# Design review: a nanobody against a Negativicutes 3D domain-containing protein

The starting design was a 124-residue nanobody (VHH), modelled with its CDR loops and framework face against a 3D domain-containing protein from Negativicutes.

Target sequence, possibly a single domain: MKQILKHGIMMAVFFQLLNCSAYTHTGNPTASGVYPTEGMAASDHLPFGSVVTLPDGRELVVTDRFGGGYSDRLDIFMDSVSDCWEFGRQWLKCRVVTPNA

Starting binder: QVKLEESGGGSVQTGGSLRLTCAASGRTSSIELMGWFRQAPGKEREFVSGINWYNGDTGYADSVKGRFTISRDNAKNTVDLQMNSLKPEDTAIYYCAARPSPRYGGDSPPDIYWGQGTQVTVSS

Computed backbone of the complex, before any changes:
């Protein structure tokens, strides 16, 4: 695990193999209180505001929770039902930048 | 903990129509997405159509857009796939799929619940 300083806050930078899935609109806000949009993700183990970068370069901000206590899952918000089903479920080596919590 | 049963499969000629129905039972309140996949002999299972259980948003594979329509009936816990303008390329076993939300209780349930499949055969 590597640490960096950003705006006076220590940030942890690391890679993690994450079991990634996709979800879409439920009519509810995320656990952090904002409504979900493209670029957001759910995680039970990463603090809100963590940035997860997928191997294809897509950057996601953790704003939501599963509620299941998972330590290695990421649920990616996607507007499209088709995109959710086509993404499926896949293990991805992701770059994580998170505030030290 | 979710059971899915497909019905409505059969044989039709090119240009014909079929309506598939998937009935969901068990812990259906955990379902976030419902959908249909299909698998032709020697090919991988592929996405056909999906529907958001909460708001009814739909999605379709390019190969079926304009010909297939997915719909839901929350009172019956069913999802239908209306298949029009059928082509021989649509011949496959069609599987109903349900994707539960991990936010509803318990440990990691199966990623996807699958039905037994129903055969659709489209002849020239």
């Amino acid at each position: 695990m590597k640490q960096i300083l950003k705006h006076g806050i220590m940030m942890a930078v690391f890679f993690q193999l994450l079991n990634c899935s996709a979800y879409t609109h439920t009519g509810n806000p995320t656990a952090s209180g904002v409504y979900p949009t493209e670029g957001m993700a759910a995680s039970d183990h990463l603090p809100f505001g963590s940035v997860v970068t997928l191997p294809d370069g897509r950057e996601l901000v953790v704003t939501d929770r599963f509620g299941g206590g998972y330590s290695d899952r990421l649920d990616i918000f996607m507007d499209s039902v088709s995109d959710c089903w086509e993404f499926g479920r896949q293990w991805l080596k992701c770059r994580v930048v998170t505030p030290n919590a | 903990q979710v059971k899915l049963e497909e019905s409505g499969g059969g044989s039709v000629q090119t240009g014909g129509s079929l309506r598939l129905t998937c009935a969901a039972s068990g812990r259906t309140s955990s379902i976030e997405l419902m959908g249909w996949f299909r698998q032709a002999p020697g090919k991988e299972r592929e996405f056909v159509s999906g529907i958001n259980w909460y708001n009814g948003d739909t999605g379709y594979a390019d190969s079926v857009k304009g010909r297939f329509t997915i719909s839901r009936d929350n009172a019956k816990n069913t999802v239908d796939l209306q298949m029009n303008s059928l082509k021989p390329e649509d011949t496959a076993i069609y599987y109903c799929a349900a994707r539960p939300s991990p936010r509803y209780g318990g440990d990691s349930p199966p990623d996807i619940y699958w039905g037994q499949g129903t055969q659709v055969t489209v002849s020239s």

Numbering runs sequentially along each chain, without an antibody scheme. Every structure and outcome here was computed, and no affinity was measured.

The binder's Leu33, Phe37, Phe47, Ala97, Arg99 and Ile112 surrounded Trp85 on a target helix. CDR1 and CDR2 met the target's Tyr23, His25 and Thr26, while CDR3 reached its Phe66 and formed salt bridges with its Asp64 and Arg89. A script chose the replacements, applying each set to the current lead, the best design up to that step.

## 1. p.Gly50Glu/p.Pro102Thr

Gly50 in CDR2 grazed target Val81 and Trp85, and Pro102 in CDR3 rested on target Phe66. The modelled interface deteriorated sharply, leaving no reliable pose. A charged side chain may have crowded the hydrophobic helix face, although neither replacement was tested alone.

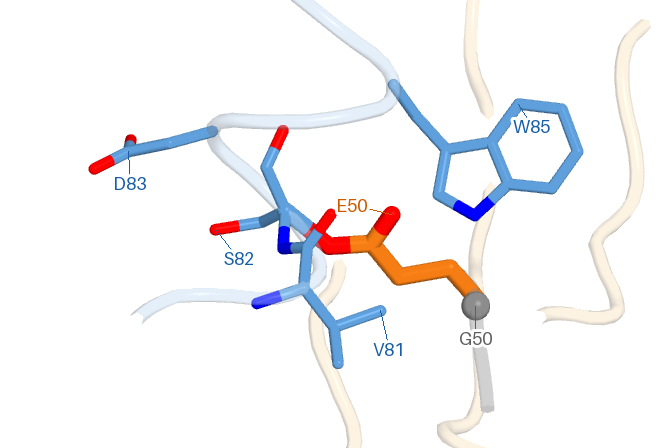
Replacement p.Gly50Glu near Val81 and Trp85, with the old side chain gray, the new one orange and target residues blue. In every panel, a dashed line is a polar contact in that particular model; the discussion ignores those that don't recur across predictions.

## 2. p.Leu33Ile/p.Asn52Asp

Leu33 in CDR1 packed against target Trp85, while Asn52 in CDR2 hydrogen-bonded to the backbone of target His25. Together, the replacements caused a large deterioration in the modelled interface. No dependable pose emerged. Isoleucine branches closer to the backbone and aspartate lacks an amide donor, so either could have disturbed the fit.

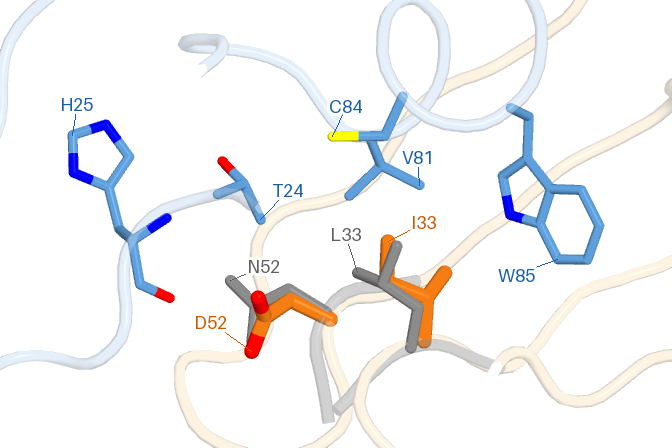
Replacements p.Leu33Ile/p.Asn52Asp with target His25, Val81 and Trp85.

## 3. p.Glu32Asp/p.Asn52Gly

Glu32 in CDR1 lay against target Tyr23, and Asn52 held its bond to target His25. The modelled interface was essentially unchanged, and the pair was not kept. Gly52 only brushed target Val81, and Asp32 approached the like-charged target Asp75. New hydrogen bonds from the CDR3 backbone to target Arg73 and Arg89 may have offset the losses.

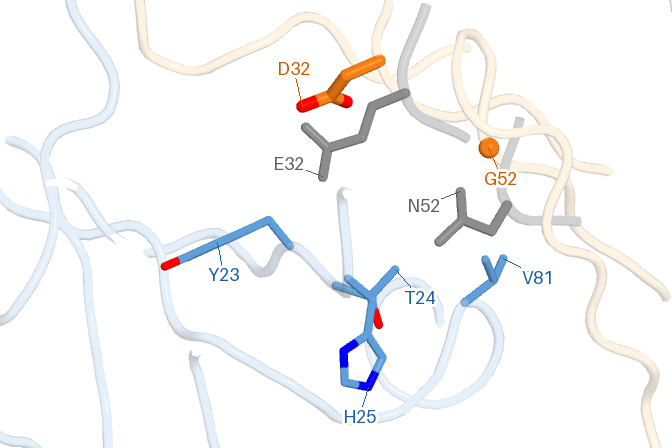
Replacements p.Glu32Asp/p.Asn52Gly with target Tyr23, His25 and Val81.

## 4. p.Asn52Val/p.Thr58Glu/p.Asp111Ser

Besides Asn52, this step replaced Thr58 in CDR2, which skimmed target Val81, and Asp111 in CDR3, the salt-bridge partner of target Arg89. The modelled interface deteriorated severely and could not be placed with confidence. Losing both an amide and a charge pair was a plausible cause, but the effects were inseparable.

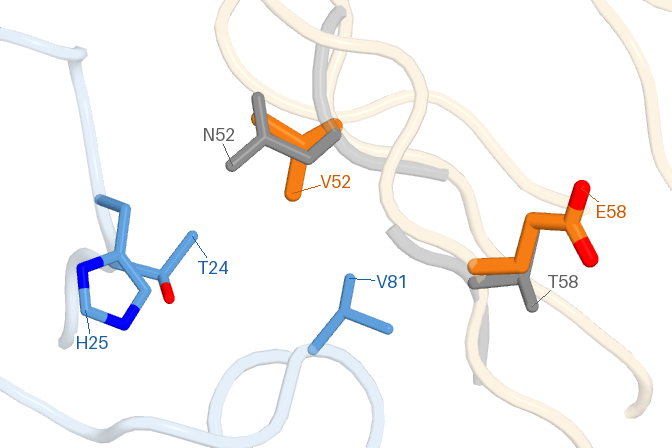
Replacements p.Asn52Val/p.Thr58Glu with target Thr24, His25 and Val81.

## 5. p.Gly59Arg

Gly59 in CDR2 lightly touched target Val81 and Ser82. This single replacement made the modelled interface deteriorate greatly, with no trustworthy pose. The helix probably passed too close to leave room for a side chain.

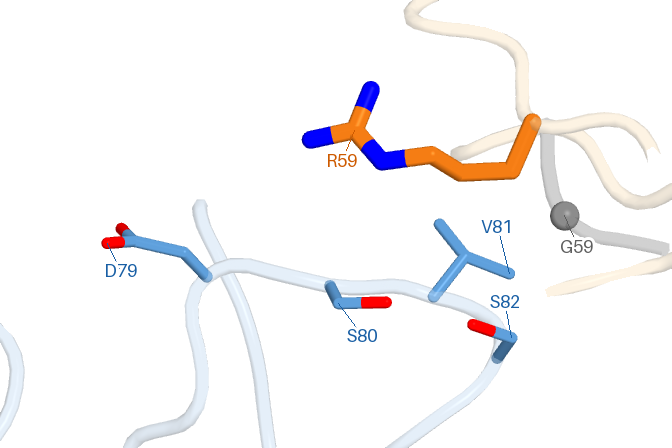
Replacement p.Gly59Arg beside target Val81 and Ser82.

## 6. p.Asn55Lys

Asn55 in CDR2 made marginal contact with target His25. With lysine there, the modelled interface deteriorated. Lys55 packed against His25, but binder Arg103 lost its packing on target Phe66. These contacts did not clearly explain the result.

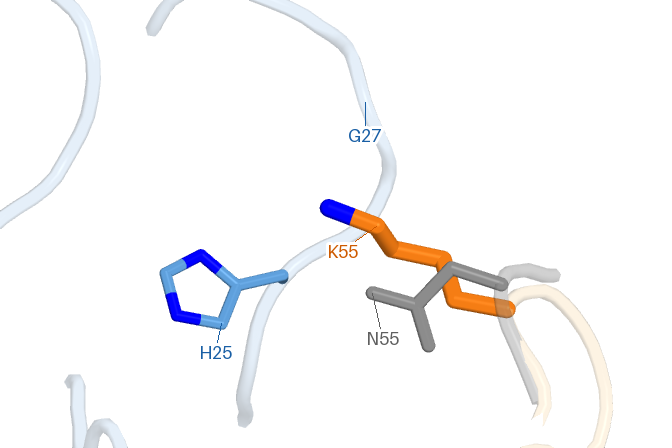
Replacement p.Asn55Lys near target His25 and Gly27.

## 7. p.Pro102Leu/p.Ile112Val

In CDR3, Pro102 met target Phe66 and Ile112 met target Trp85. The modelled interface improved, and this design became the current lead. Leu102 and Val112 kept those partners, while binder Tyr104 gained a backbone-to-backbone hydrogen bond with Phe66. Removing proline may have let the loop settle, though the valine could also have contributed.

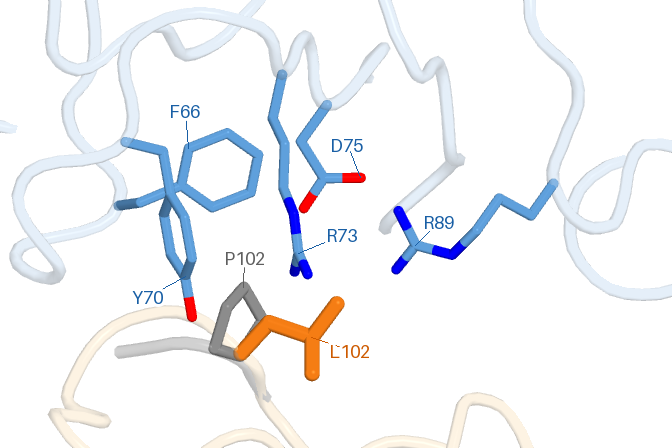
Replacement p.Pro102Leu with target Phe66, Arg73 and Asp75.

## 8. p.Gly59Val/p.Arg103Glu

Gly59 bordered the target helix. Arg103 in CDR3 packed on the target's Tyr23 and Phe66, bonded to its Arg65 backbone and paired with its Asp64 and Asp75. A steep deterioration of the modelled interface followed, without a credible pose. Glutamate would be expected to repel those aspartates, but filling position 59 might have been enough alone.

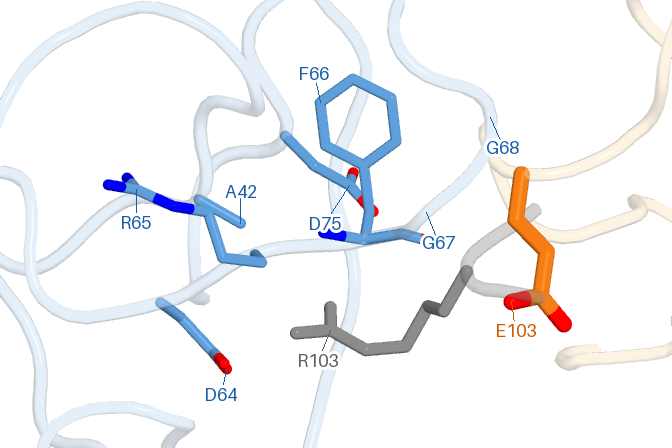
Replacement p.Arg103Glu with target Asp64, Arg65, Phe66 and Asp75.

## 9. p.Arg99Lys

Arg99 in CDR3 lay on target Trp85 and hydrogen-bonded to the backbones of target Ala22 and Cys84. Lysine improved the modelled interface and was carried into the current lead. It retained the Ala22 bond and Trp85 packing but lost the Cys84 bond. The slimmer cation perhaps fitted more easily beside the tryptophan.

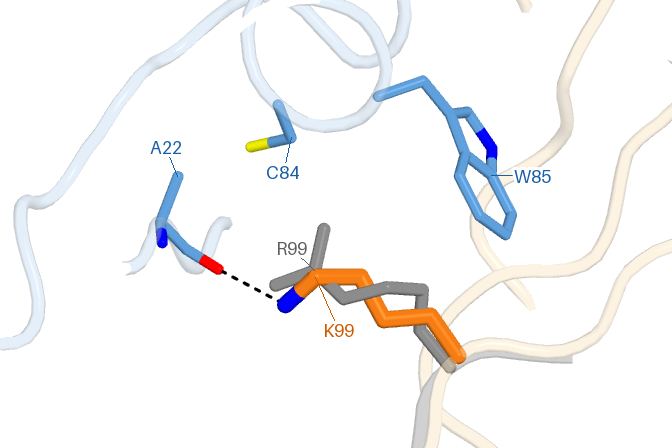
Replacement p.Arg99Lys with target Ala22, Cys84 and Trp85.

## 10. p.Gly105Lys

Gly105 in CDR3 had no persistent target contact. The modelled interface stayed about level, so glycine remained. Lys105 reached target Gly67 while binder Arg103 lost its salt bridge to target Asp75, possibly an even trade.

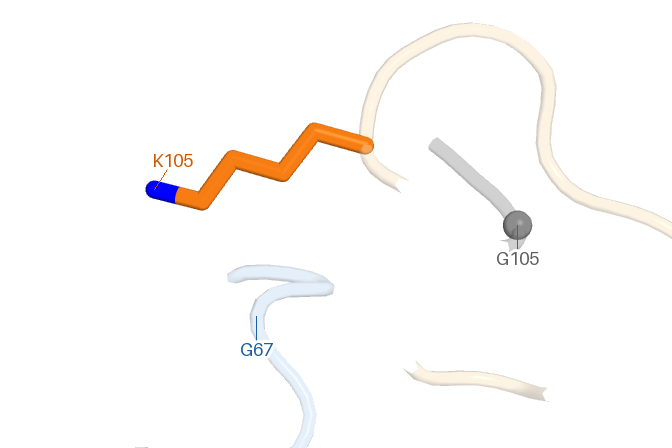
Replacement p.Gly105Lys near target Gly67, with the old binder laid onto the new pose.

## 11. p.Leu33Phe/p.Gly59Leu

Leu33 now nestled against target Val81, Cys84 and Trp85, while Gly59 grazed Val81 and Ser82 on the same helix. The modelled interface deteriorated drastically. No reliable pose remained, consistent with too much bulk against the helix at either position.

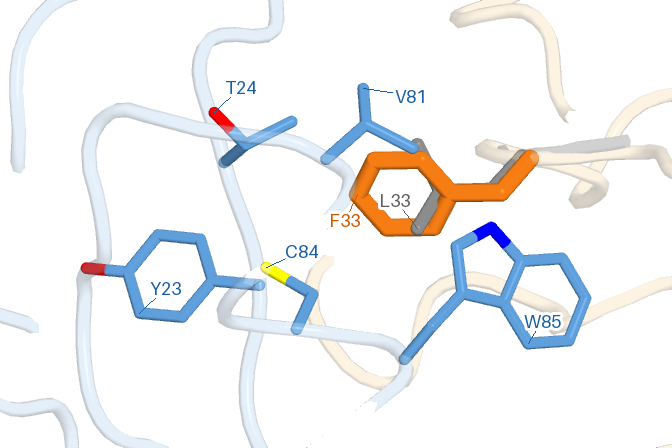
Replacement p.Leu33Phe with target Val81, Cys84 and Trp85.

## 12. p.Leu102Asp

Leu102 packed against target Phe66, Arg73 and Asp75. Aspartate made the modelled interface deteriorate. It still touched Phe66 and formed a salt bridge with Arg73, but sat near Asp75, which lost its pairing with binder Arg103. Repulsion and reduced nonpolar surface probably outweighed the new bridge.

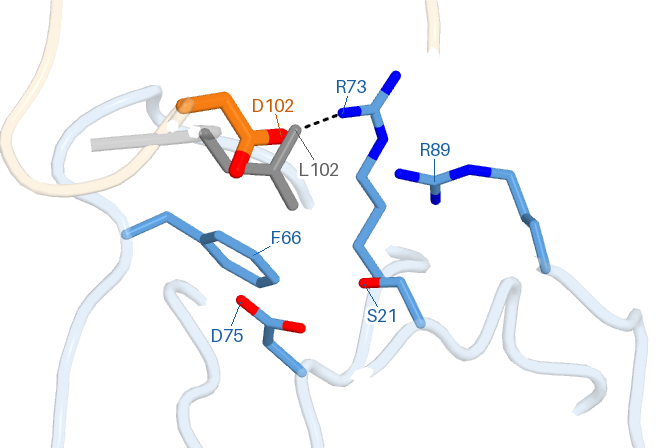
Replacement p.Leu102Asp with target Phe66, Arg73 and Asp75.

## 13. p.Leu102Gly

The same leucine, lying across target Phe66, Arg73 and Asp75, was replaced by glycine. Here the modelled interface deteriorated as well. Gly102 merely skimmed target Phe66 and Gly67, and binder Arg103 again lost Asp75. The position apparently needed enough side chain to cover the phenylalanine ring.

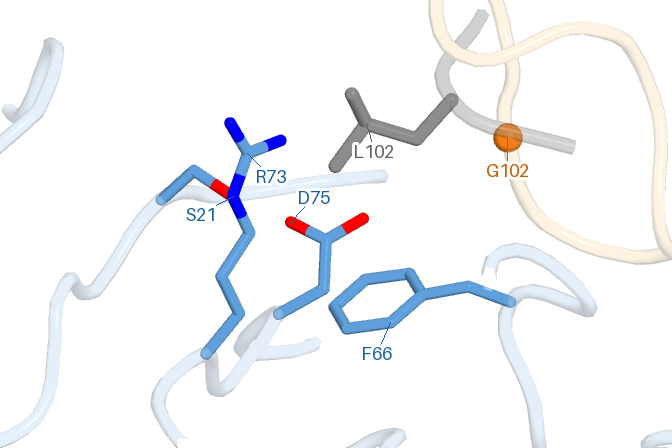
Replacement p.Leu102Gly with target Phe66, Arg73 and Asp75.

## 14. p.Ser108Gly

Ser108 in CDR3 made glancing contact with target Tyr70. The modelled interface held steady, and the current lead stood. Glycine touched Tyr70 just as lightly, suggesting that the hydroxyl added little.

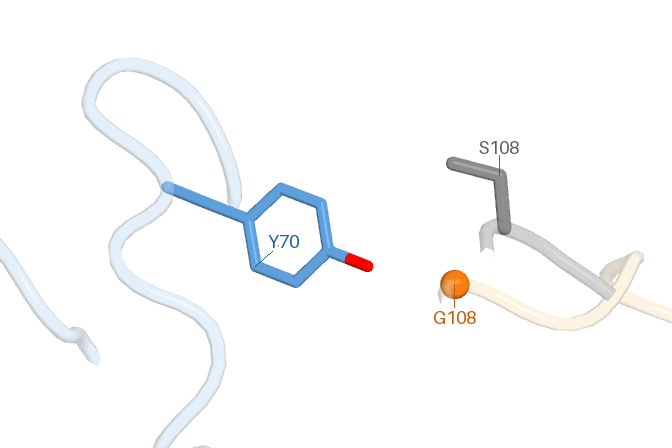
Replacement p.Ser108Gly beside target Tyr70.

## 15. p.Leu33Met/p.Gly35Leu/p.Lys99Gln

All three binder residues adjoined target Trp85: Leu33 and Lys99 packed on it, and Gly35 in CDR1 brushed it. Lys99 also bonded to target Ala22. The modelled interface deteriorated heavily, giving no dependable pose. The tryptophan's pocket may have been overfilled or reshaped, but no single cause was isolated.

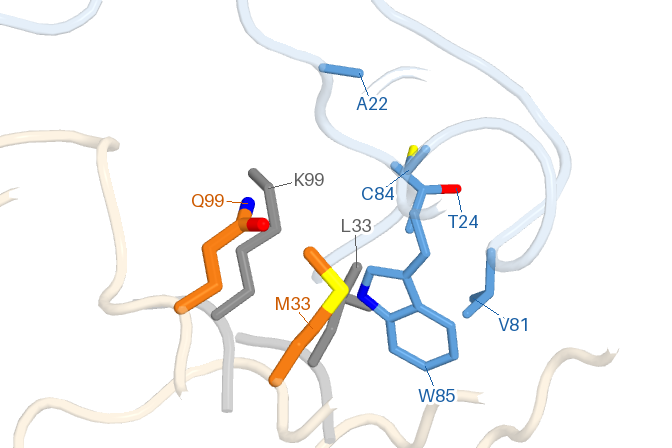
Replacements p.Leu33Met/p.Lys99Gln with target Ala22, Cys84 and Trp85.

## 16. p.Leu33Phe/p.Tyr54Gln

Leu33 sat against target Val81, Cys84 and Trp85, and Tyr54 in CDR2 covered target Thr26. The result was a large deterioration in the modelled interface. Phe33 extended its contacts to target Tyr23 and Thr24, whereas Gln54 found no stable partner. Despite new CDR3 contacts, binder Glu32, Met34 and Asn52 lost hydrogen bonds to target Thr24, Trp85 and His25, respectively. The larger ring may have displaced its neighbours, though losing the tyrosine could also have mattered.

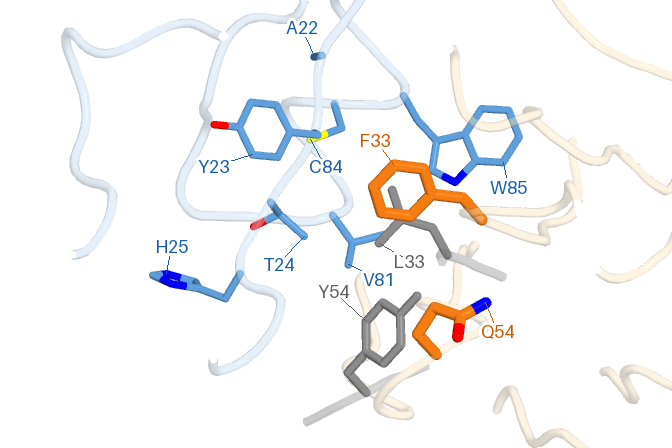
Replacements p.Leu33Phe/p.Tyr54Gln with target Tyr23, Thr24, His25 and Trp85.

## 17. p.Glu32Leu/p.Leu102His/p.Asp107Pro

Glu32 packed on target Tyr23 and bonded to the target's Thr24 backbone. Leu102 covered target Phe66, Arg73 and Asp75, while Asp107 in CDR3 had no lasting contact. The modelled interface improved, making this the current lead.

Leu32 packed against Tyr23 and Thr24, His102 stayed on Phe66, and Pro107 grazed target Tyr70. Binder Gly106 gained a backbone hydrogen bond to Tyr70, while Arg103 lost Tyr23, Phe66 and Asp75. Nonpolar packing at position 32 and a stiffer CDR3 were plausible benefits, but no replacement could be credited alone.

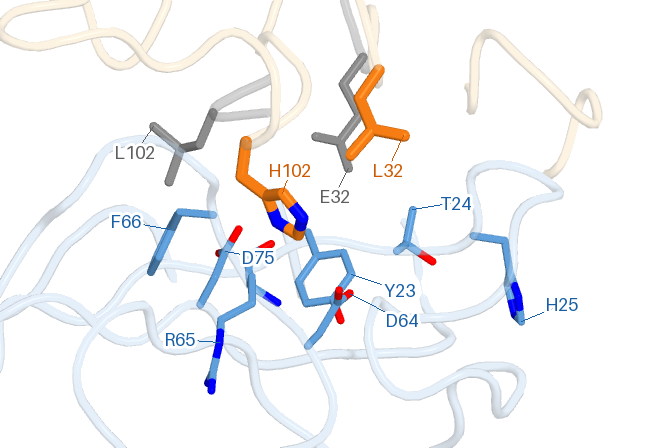
Replacements p.Glu32Leu/p.Leu102His with target Tyr23, Thr24, Phe66 and Asp75.

## The final design

The best design came from step 17 and carried p.Glu32Leu/p.Arg99Lys/p.Pro102His/p.Asp107Pro/p.Ile112Val. Its modelled interface had improved greatly over the start, although confidence in it was only moderate.

Final binder: QVKLEESGGGSVQTGGSLRLTCAASGRTSSILLMGWFRQAPGKEREFVSGINWYNGDTGYADSVKGRFTISRDNAKNTVDLQMNSLKPEDTAIYYCAAKPSHRYGGPSPPDVYWGQGTQVTVSS

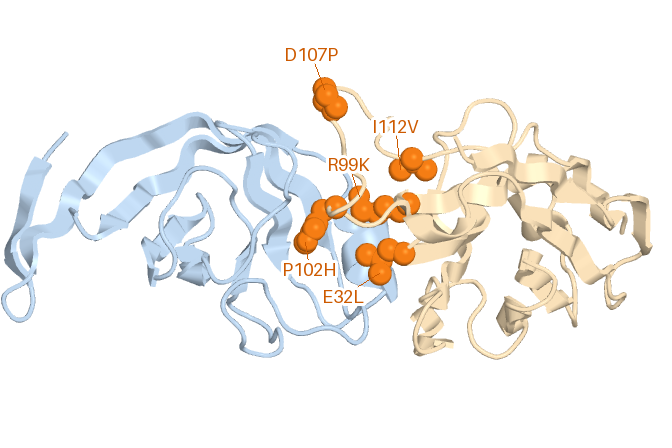
The final complex, with the target pale blue, the binder pale orange and side chains that differ from the start as orange spheres.

## What the predictions favored

The predictions favored a snug, largely hydrophobic pocket for target Trp85, built from binder Leu33, Phe37, Phe47, Ala97, Lys99 and Val112. Lysine outperformed arginine at position 99. Backbone hydrogen bonds from binder Met34 to Trp85 and from Tyr60 to target Ser82 also held this helix.

Around that core, the best model placed leucine at binder position 32 on target Tyr23, an amide at 52 by His25, an aromatic at 54 on Thr26 and an acid at 111 against Arg89. Target Phe66 appeared to suit a substantial, uncharged side chain at 102, such as leucine or histidine. Binder positions 105 and 108 tolerated the replacements tried, and Arg103's salt bridges were absent from the final model.

The predictions argued against aspartate or glycine at binder position 102, lysine at 55 and, most clearly, arginine at 59. Every design that replaced Leu33, Gly35, Gly50 or Gly59 fared far worse, though mostly alongside other replacements. The favored course was to keep that leucine and those glycines, leaving the target helix room to sit close.